Q: The target is a GINS subunit domain-containing protein from Thermoprotei: MPILTSAANLLAKLCLNLLKREYEEDYVRVIVLEDIGKIFVPEGVAELTRGTEYSLPRWIAQELVDKGVVELKEGEIGLERLAKIAYNEESTMRKPVFVKLYPYFYHLIIDEVRKLYERLEAEKTPLILSDVQKYENYISTIGKIRVRKLINLLLVEPPEDMFTKLSEEEKILYIMLKNILAYWLKSLRIEKG

The starting minibinder is: MTPEEGLEYVLEALASGELGEEQQRQVGEAFLEMIRASSRGDDEEYERLVDRAVEIVDEARSS

Co-folded model of the target and the binder:
Amino acid sequence: MPILTSAANLLAKLCLNLLKREYEEDYVRVIVLEDIGKIFVPEGVAELTRGTEYSLPRWIAQELVDKGVVELKEGEIGLERLAKIAYNEESTMRKPVFVKLYPYFYHLIIDEVRKLYERLEAEKTPLILSDVQKYENYISTIGKIRVRKLINLLLVEPPEDMFTKLSEEEKILYIMLKNILAYWLKSLRIEKG
Amino acid sequence: MTPEEGLEYVLEALASGELGEEQQRQVGEAFLEMIRASSRGDDEEYERLVDRAVEIVDEARSS
Repeated sequence: MPILTSAANLLAKLCLNLLKREYEEDYVRVIVLEDIGKIFVPEGVAELTRGTEYSLPRWIAQELVDKGVVELKEGEIGLERLAKIAYNEESTMRKPVFVKLYPYFYHLIIDEVRKLYERLEAEKTPLILSDVQKYENYISTIGKIRVRKLINLLLVEPPEDMFTKLSEEEKILYIMLKNILAYWLKSLRIEKG
Repeated sequence: MTPEEGLEYVLEALASGELGEEQQRQVGEAFLEMIRASSRGDDEEYERLVDRAVEIVDEARSS
């Protein structure tokens, strides 16, 4: 069904693009490395003083990080944390058990890899390339395991707390797949209502 | 119109390519909120969002 496939892909694209905007608008904590004075934020004016912590929208925080005037205190994920997530997901790969993920987990990791590629092009060090490969391997491992778990839950009632553990990207996938499957089953009279 | 019929109506309009960029964005917003309502078990909000998406399509199709 080419038309249905095209509509589903377009809908997924629209939803994922909206999540990217939400990810960029999400607040993250920073520590101020240099006095910057007043900046404009959605709430009005913030005065950033060296040595203090603030919560800023990610797009503002990243701009200031790129200028070297703040450092992120949260809103990043390191390789040690990813390794632990991967281990926990692997150890429960045949169970409907999920590590709770940051709401925009996949957008976060894509952003971390993008930043590492930018450093790799500037510095061209083998250590950066190794880190890129590790991030890519972890997101692939974690993602594939969690997708497999979600697929196995399409025909049964999911655990009550499942949605609290899923990223927003994963909710899109699961709900769309569940609806497609439900329609197919109903249309072919495989499910009794 | 049932929620299922409303979704089919919206999906057909989306697939036909008749919706402009702003209308596609508004439909996408409604669908993202439908997904969130579904994840909470909020059937009433889900139905309101389907109706909203149908209205967007109706406005696009009216002369």

A: All structures and binding effects here are computed, not measured.

Q: The first candidate is L11K+R36Y. Binder L11 grazes target A7 and L11, while binder R36 forms salt bridges with target E22 and E168. Is this predicted to bind worse than the starting template?

A: Yes, far worse, with no reliable placement on the target. Lysine brings charge to a nonpolar patch and tyrosine cannot form salt bridges, but the effects can't be separated.

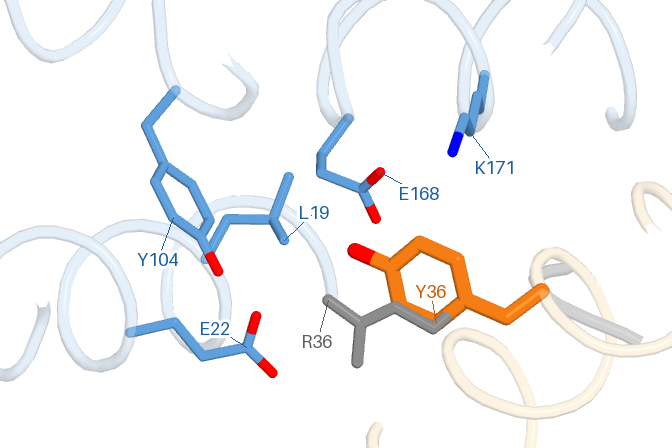
R36Y laid onto the template's pose near target E22 and E168, with the old side chain gray, the new one orange and target residues blue. Throughout, dashed lines are the polar contacts of just the one model drawn; the description keeps to bonds found in a majority of the models.

Q: Binder L32 rests against target L19 and I172. Does L32I retain less predicted affinity?

A: Yes, far less, and no convincing complex emerges. Isoleucine is equally greasy but branches nearer the backbone, so shape probably matters here.

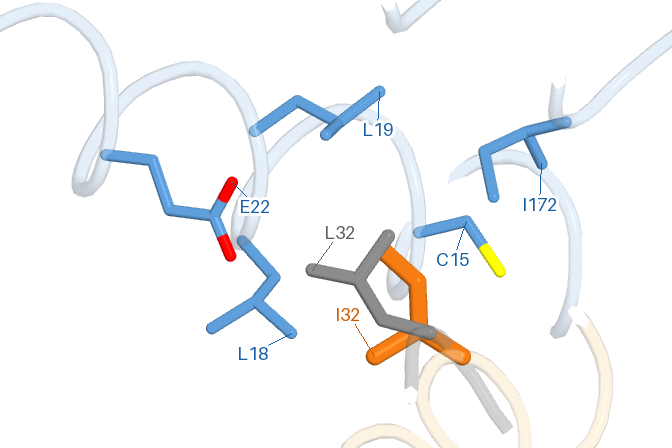
L32I beside target L19 and I172.

Q: Binder L14 touches target L10, and R36 pairs with the target's glutamates. Is computed binding lower or higher after L14V+R36E?

A: Much lower, with the pose uncertain. Valine shortens a hydrophobic contact, and glutamate faces like charges; either could be responsible.

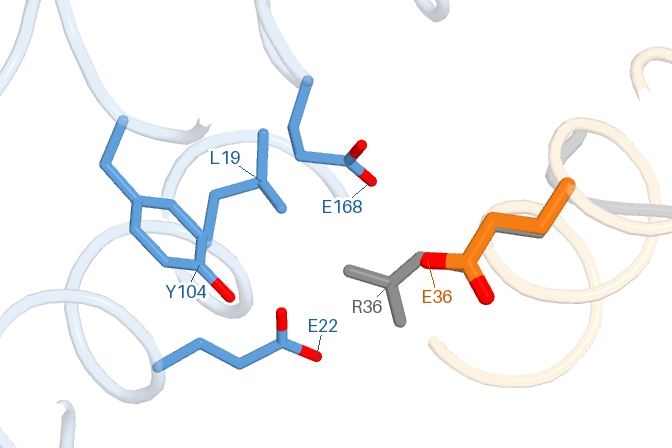
R36E laid onto the template's pose near target E22 and E168.

Q: Binder I35 nestles against target K171, I172 and I175. Would I35M be a stronger or weaker candidate?

A: Far weaker, the prediction suggests, without a dependable pose. Long, flexible methionine may fill this spot less snugly than compact isoleucine.

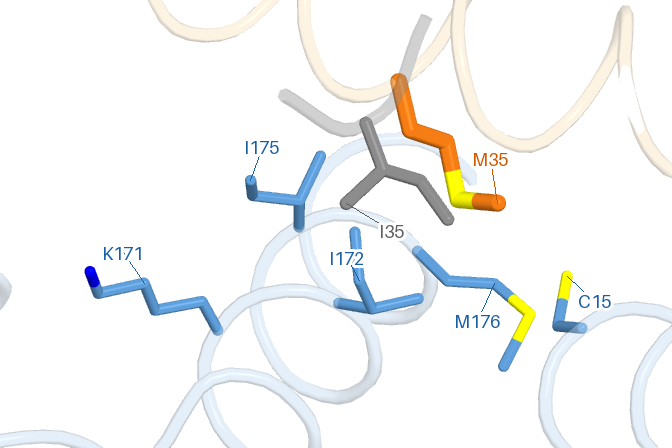
I35M among target K171, I172 and I175.

Q: Binder R25 lies near target R21, another positive charge. Would R25E disrupt modelled binding?

A: No, it enhances it. E25 forms a salt bridge with R21, apparently turning repulsion into attraction. This becomes the template.

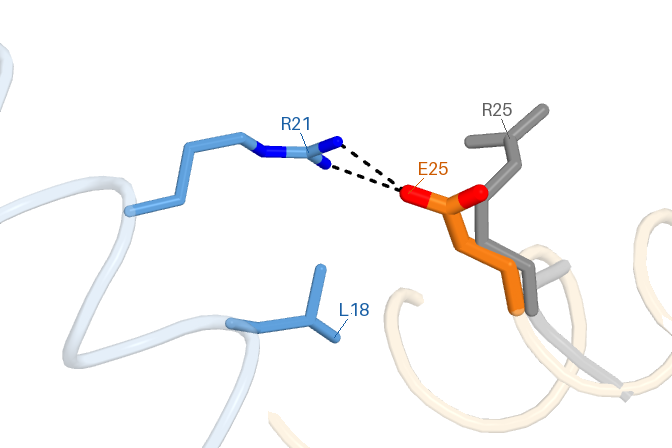
R25E near target L18 and R21.

Q: Binder A15 just brushes target A7. Is A15E predicted to be a worse binder than the template?

A: No, about the same. The glutamate reaches target I3 and S6 but finds no charged partner, which may be why it adds nothing. The template keeps alanine.

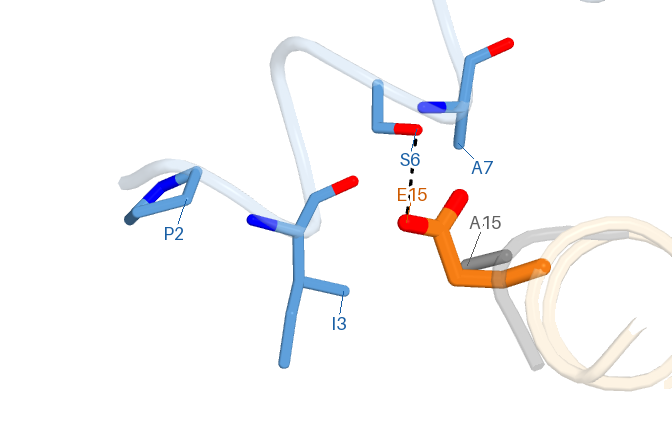
A15E near target I3, S6 and A7.

Q: Binder G28 lightly contacts target L14, C15 and L18. Does G28H retain less computed affinity?

A: Yes, far less, and the binder has no clear placement. Glycine probably lets its helix sit close to the target, leaving no room for a ring.

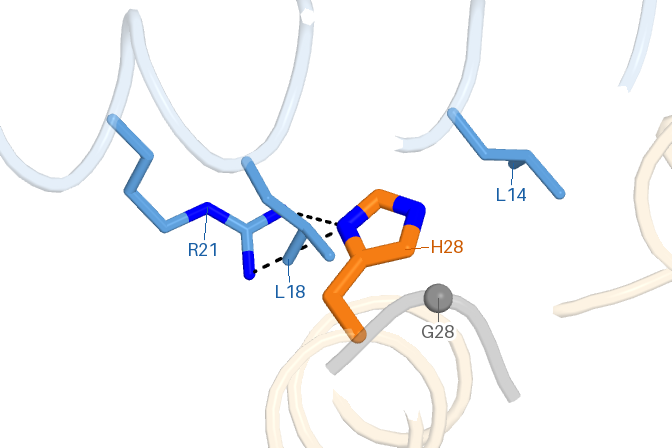
G28H facing target L14 and L18.

Q: Binder L14 still leans on target L10. Is predicted binding lower or higher after L14W?

A: Much lower, with no trustworthy pose. Tryptophan is presumably too bulky for a space that suits leucine.

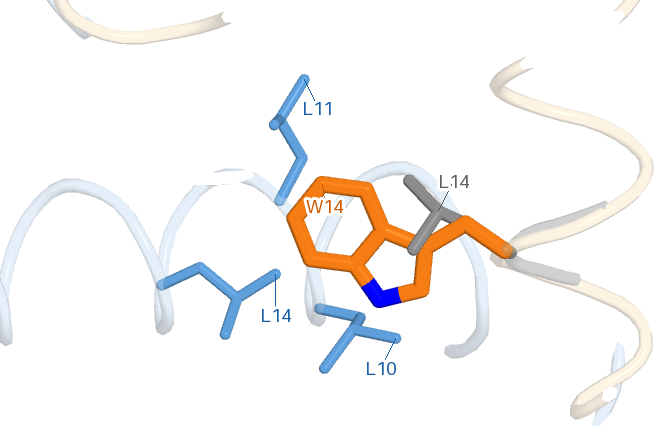
L14W laid onto the template's pose near target L10, L11 and L14.

Q: Binder F31 lies against target L11. Would F31M be stronger or weaker in the model?

A: Far weaker, it seems, and no complex is well defined. Methionine stays hydrophobic, so the loss may reflect the missing flat, rigid ring.

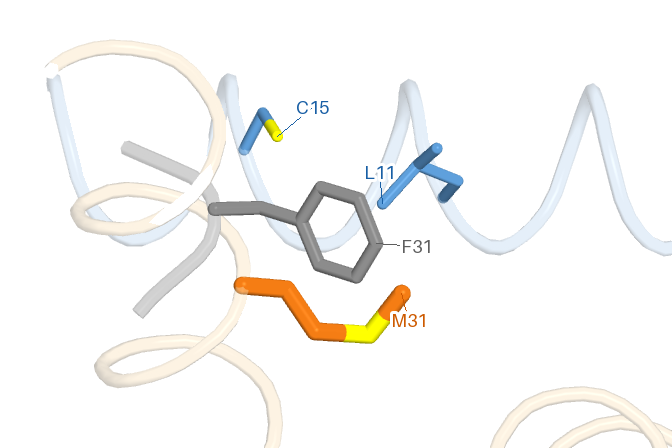
F31M beside target L11 and C15.

Q: Would F31Y, at that same contact with target L11, disrupt predicted binding?

A: No, it improves it. Tyrosine keeps L11 and also engages target C15 and M176, so a slightly longer aromatic probably fills the site better. Y31 joins the template.

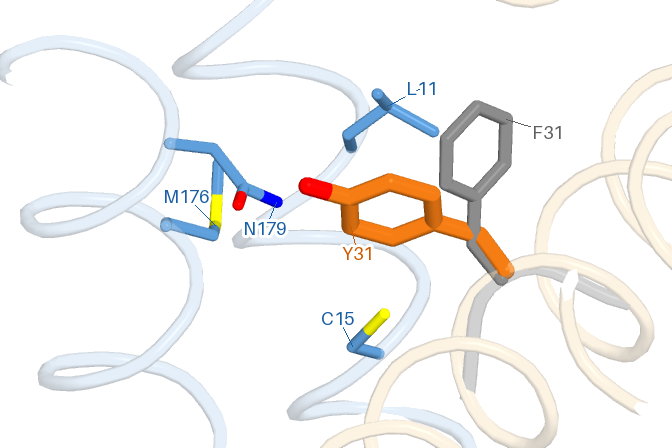
F31Y among target L11, C15, M176 and N179.

Q: Binder A15 now skims target I3 and A7. Is the binder expected to be worse after A15I?

A: Yes, it binds worse. The isoleucine presses on A7, while binder L32 trades target L18 for C15. Since glutamate is tolerated, bulk beside the backbone may be what nudges the binder. The swap is dropped.

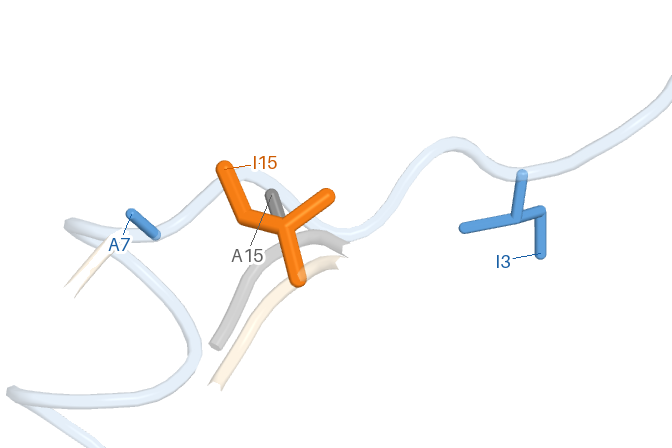
A15I near target I3 and A7.

Q: Binder Y46, on the third helix, has only slight contact with target N179. Does Y46L retain less modelled affinity?

A: Yes, less. Leucine makes no lasting contact with the target. So small a lost contact hardly explains the result; tyrosine may also support the binder's fold.

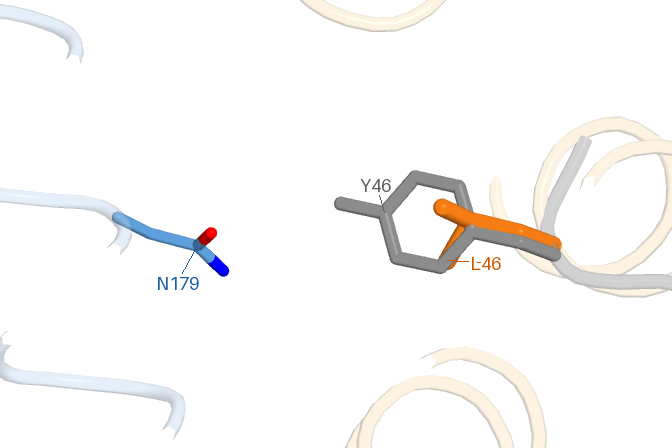
Y46L near target N179.

Q: Binder E29 sits against target L18, and binder S39 against target F163. Is predicted binding lower or higher after E29A+S39T?

A: Higher, and both swaps enter the template. A29 only grazes L18, while T39 keeps F163 and adds target K171 and I175. Threonine's methyl may improve packing, and alanine removes a charge beside a leucine, but neither can be credited alone.

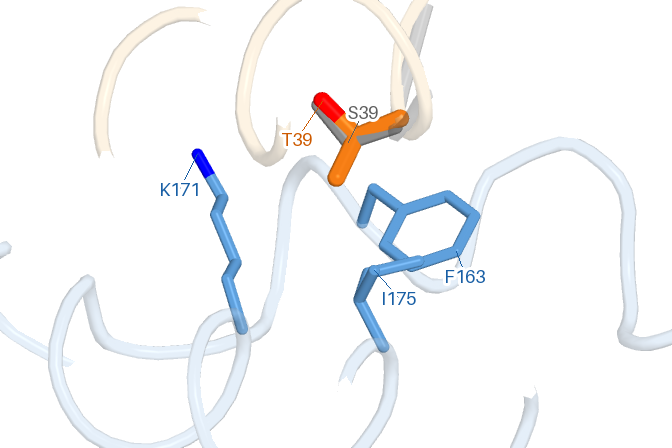
S39T among target F163, K171 and I175.

Q: Binder L11 now fits against target A7 and L11. Would L11A be a stronger or weaker candidate?

A: Neither; it is computed to be about equivalent. Alanine keeps only a light touch on A7, suggesting that leucine's contacts contribute little. The template stays unchanged.

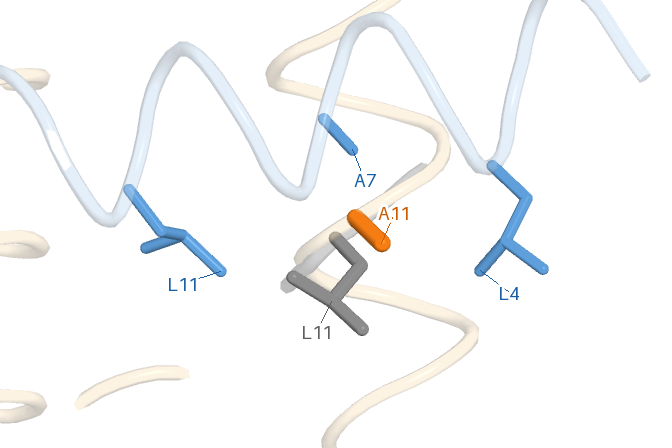
L11A near target A7 and L11.

Q: Binder L7 has no persistent contact with the target. Would L7K disrupt predicted binding?

A: Yes, severely, leaving no credible pose. Contacts don't explain this; perhaps the leucine helps hold the binder's helices together.

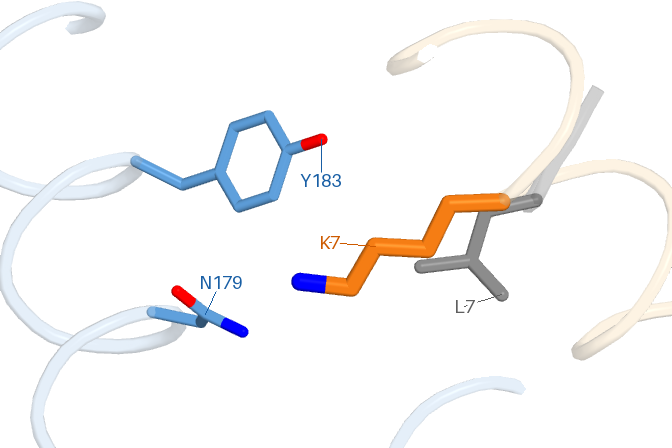
L7K laid onto the template's pose near target N179 and Y183.

Q: In this template, binder A15 meets target I3. Is A15E predicted to bind worse here?

A: No, again about the same. Glutamate contacts target I3 and A7, probably through its carbon stem, without evident benefit. Alanine stays.

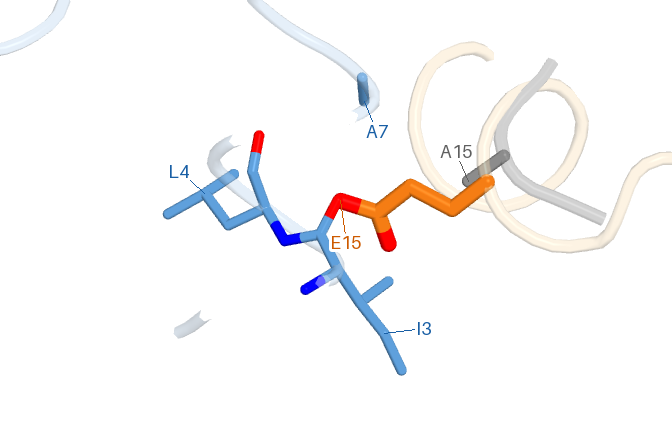
A15E near target I3, L4 and A7.

Q: Binder R36 still bridges target E22 and E168. Does R36S retain less computed affinity?

A: Yes, far less. Serine holds no stable target contact. Binder Y31 gains a hydrogen bond to target N179 and binder E33 no longer crowds target E22, but binder L11 loses target L11 and binder L32 loses target L19. The salt bridges likely anchor the pose, consistent with both earlier candidates lacking R36.

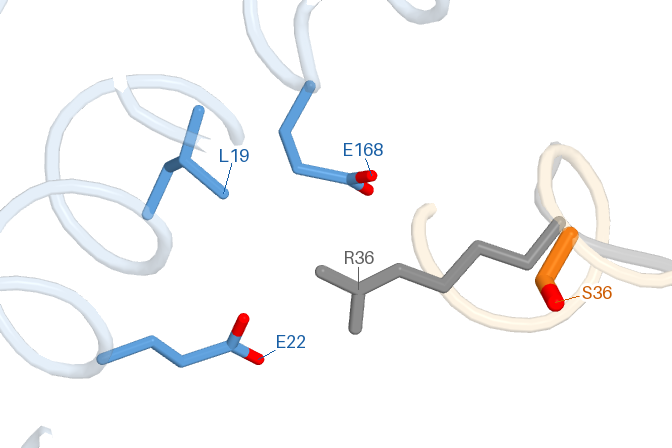
R36S near target L19, E22 and E168.

Q: Which design is best overall?

A: The template carrying R25E+E29A+F31Y+S39T, which has a confidently modelled interface and is predicted to bind far better than the start: MTPEEGLEYVLEALASGELGEEQQEQVGAAYLEMIRASTRGDDEEYERLVDRAVEIVDEARSS

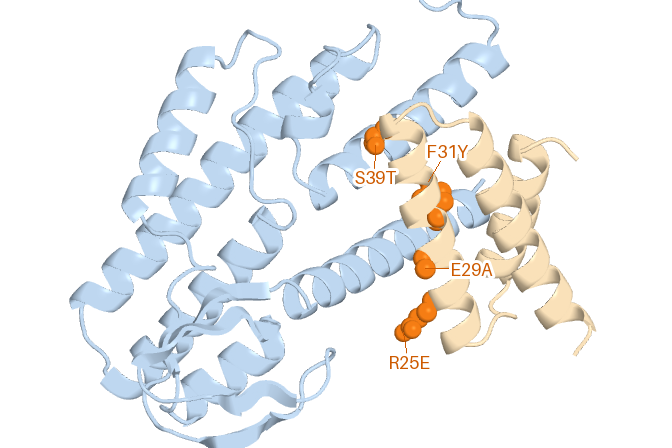
The final complex, with the target pale blue, the binder pale orange and side chains that differ from the start as orange spheres.

Q: What does this target want from a binder?

A: The predictions favor a closely fitted hydrophobic face, mostly on the binder's second helix. That means tyrosine at 31 against target L11, C15 and M176, leucine at 32 against target L18, L19 and I172, and isoleucine at 35 against target K171, I172 and I175. Glycine suits 28, and leucine at 14 covers target L10 and L11. Threonine at 39 and alanine at 29 are favored as a pair.

Around that face, they favor complementary charges: arginine at 36 for target E22 and E168, and glutamate at 25 for target R21. Binder position 11 tolerates alanine, and 15 tolerates glutamate.

They argue against losing R36, placing large rings at 14 or 28, putting isoleucine at 15 or 32, or using methionine at 31 or 35. Binder L7 and Y46 also look worth keeping, despite little or no contact with the target.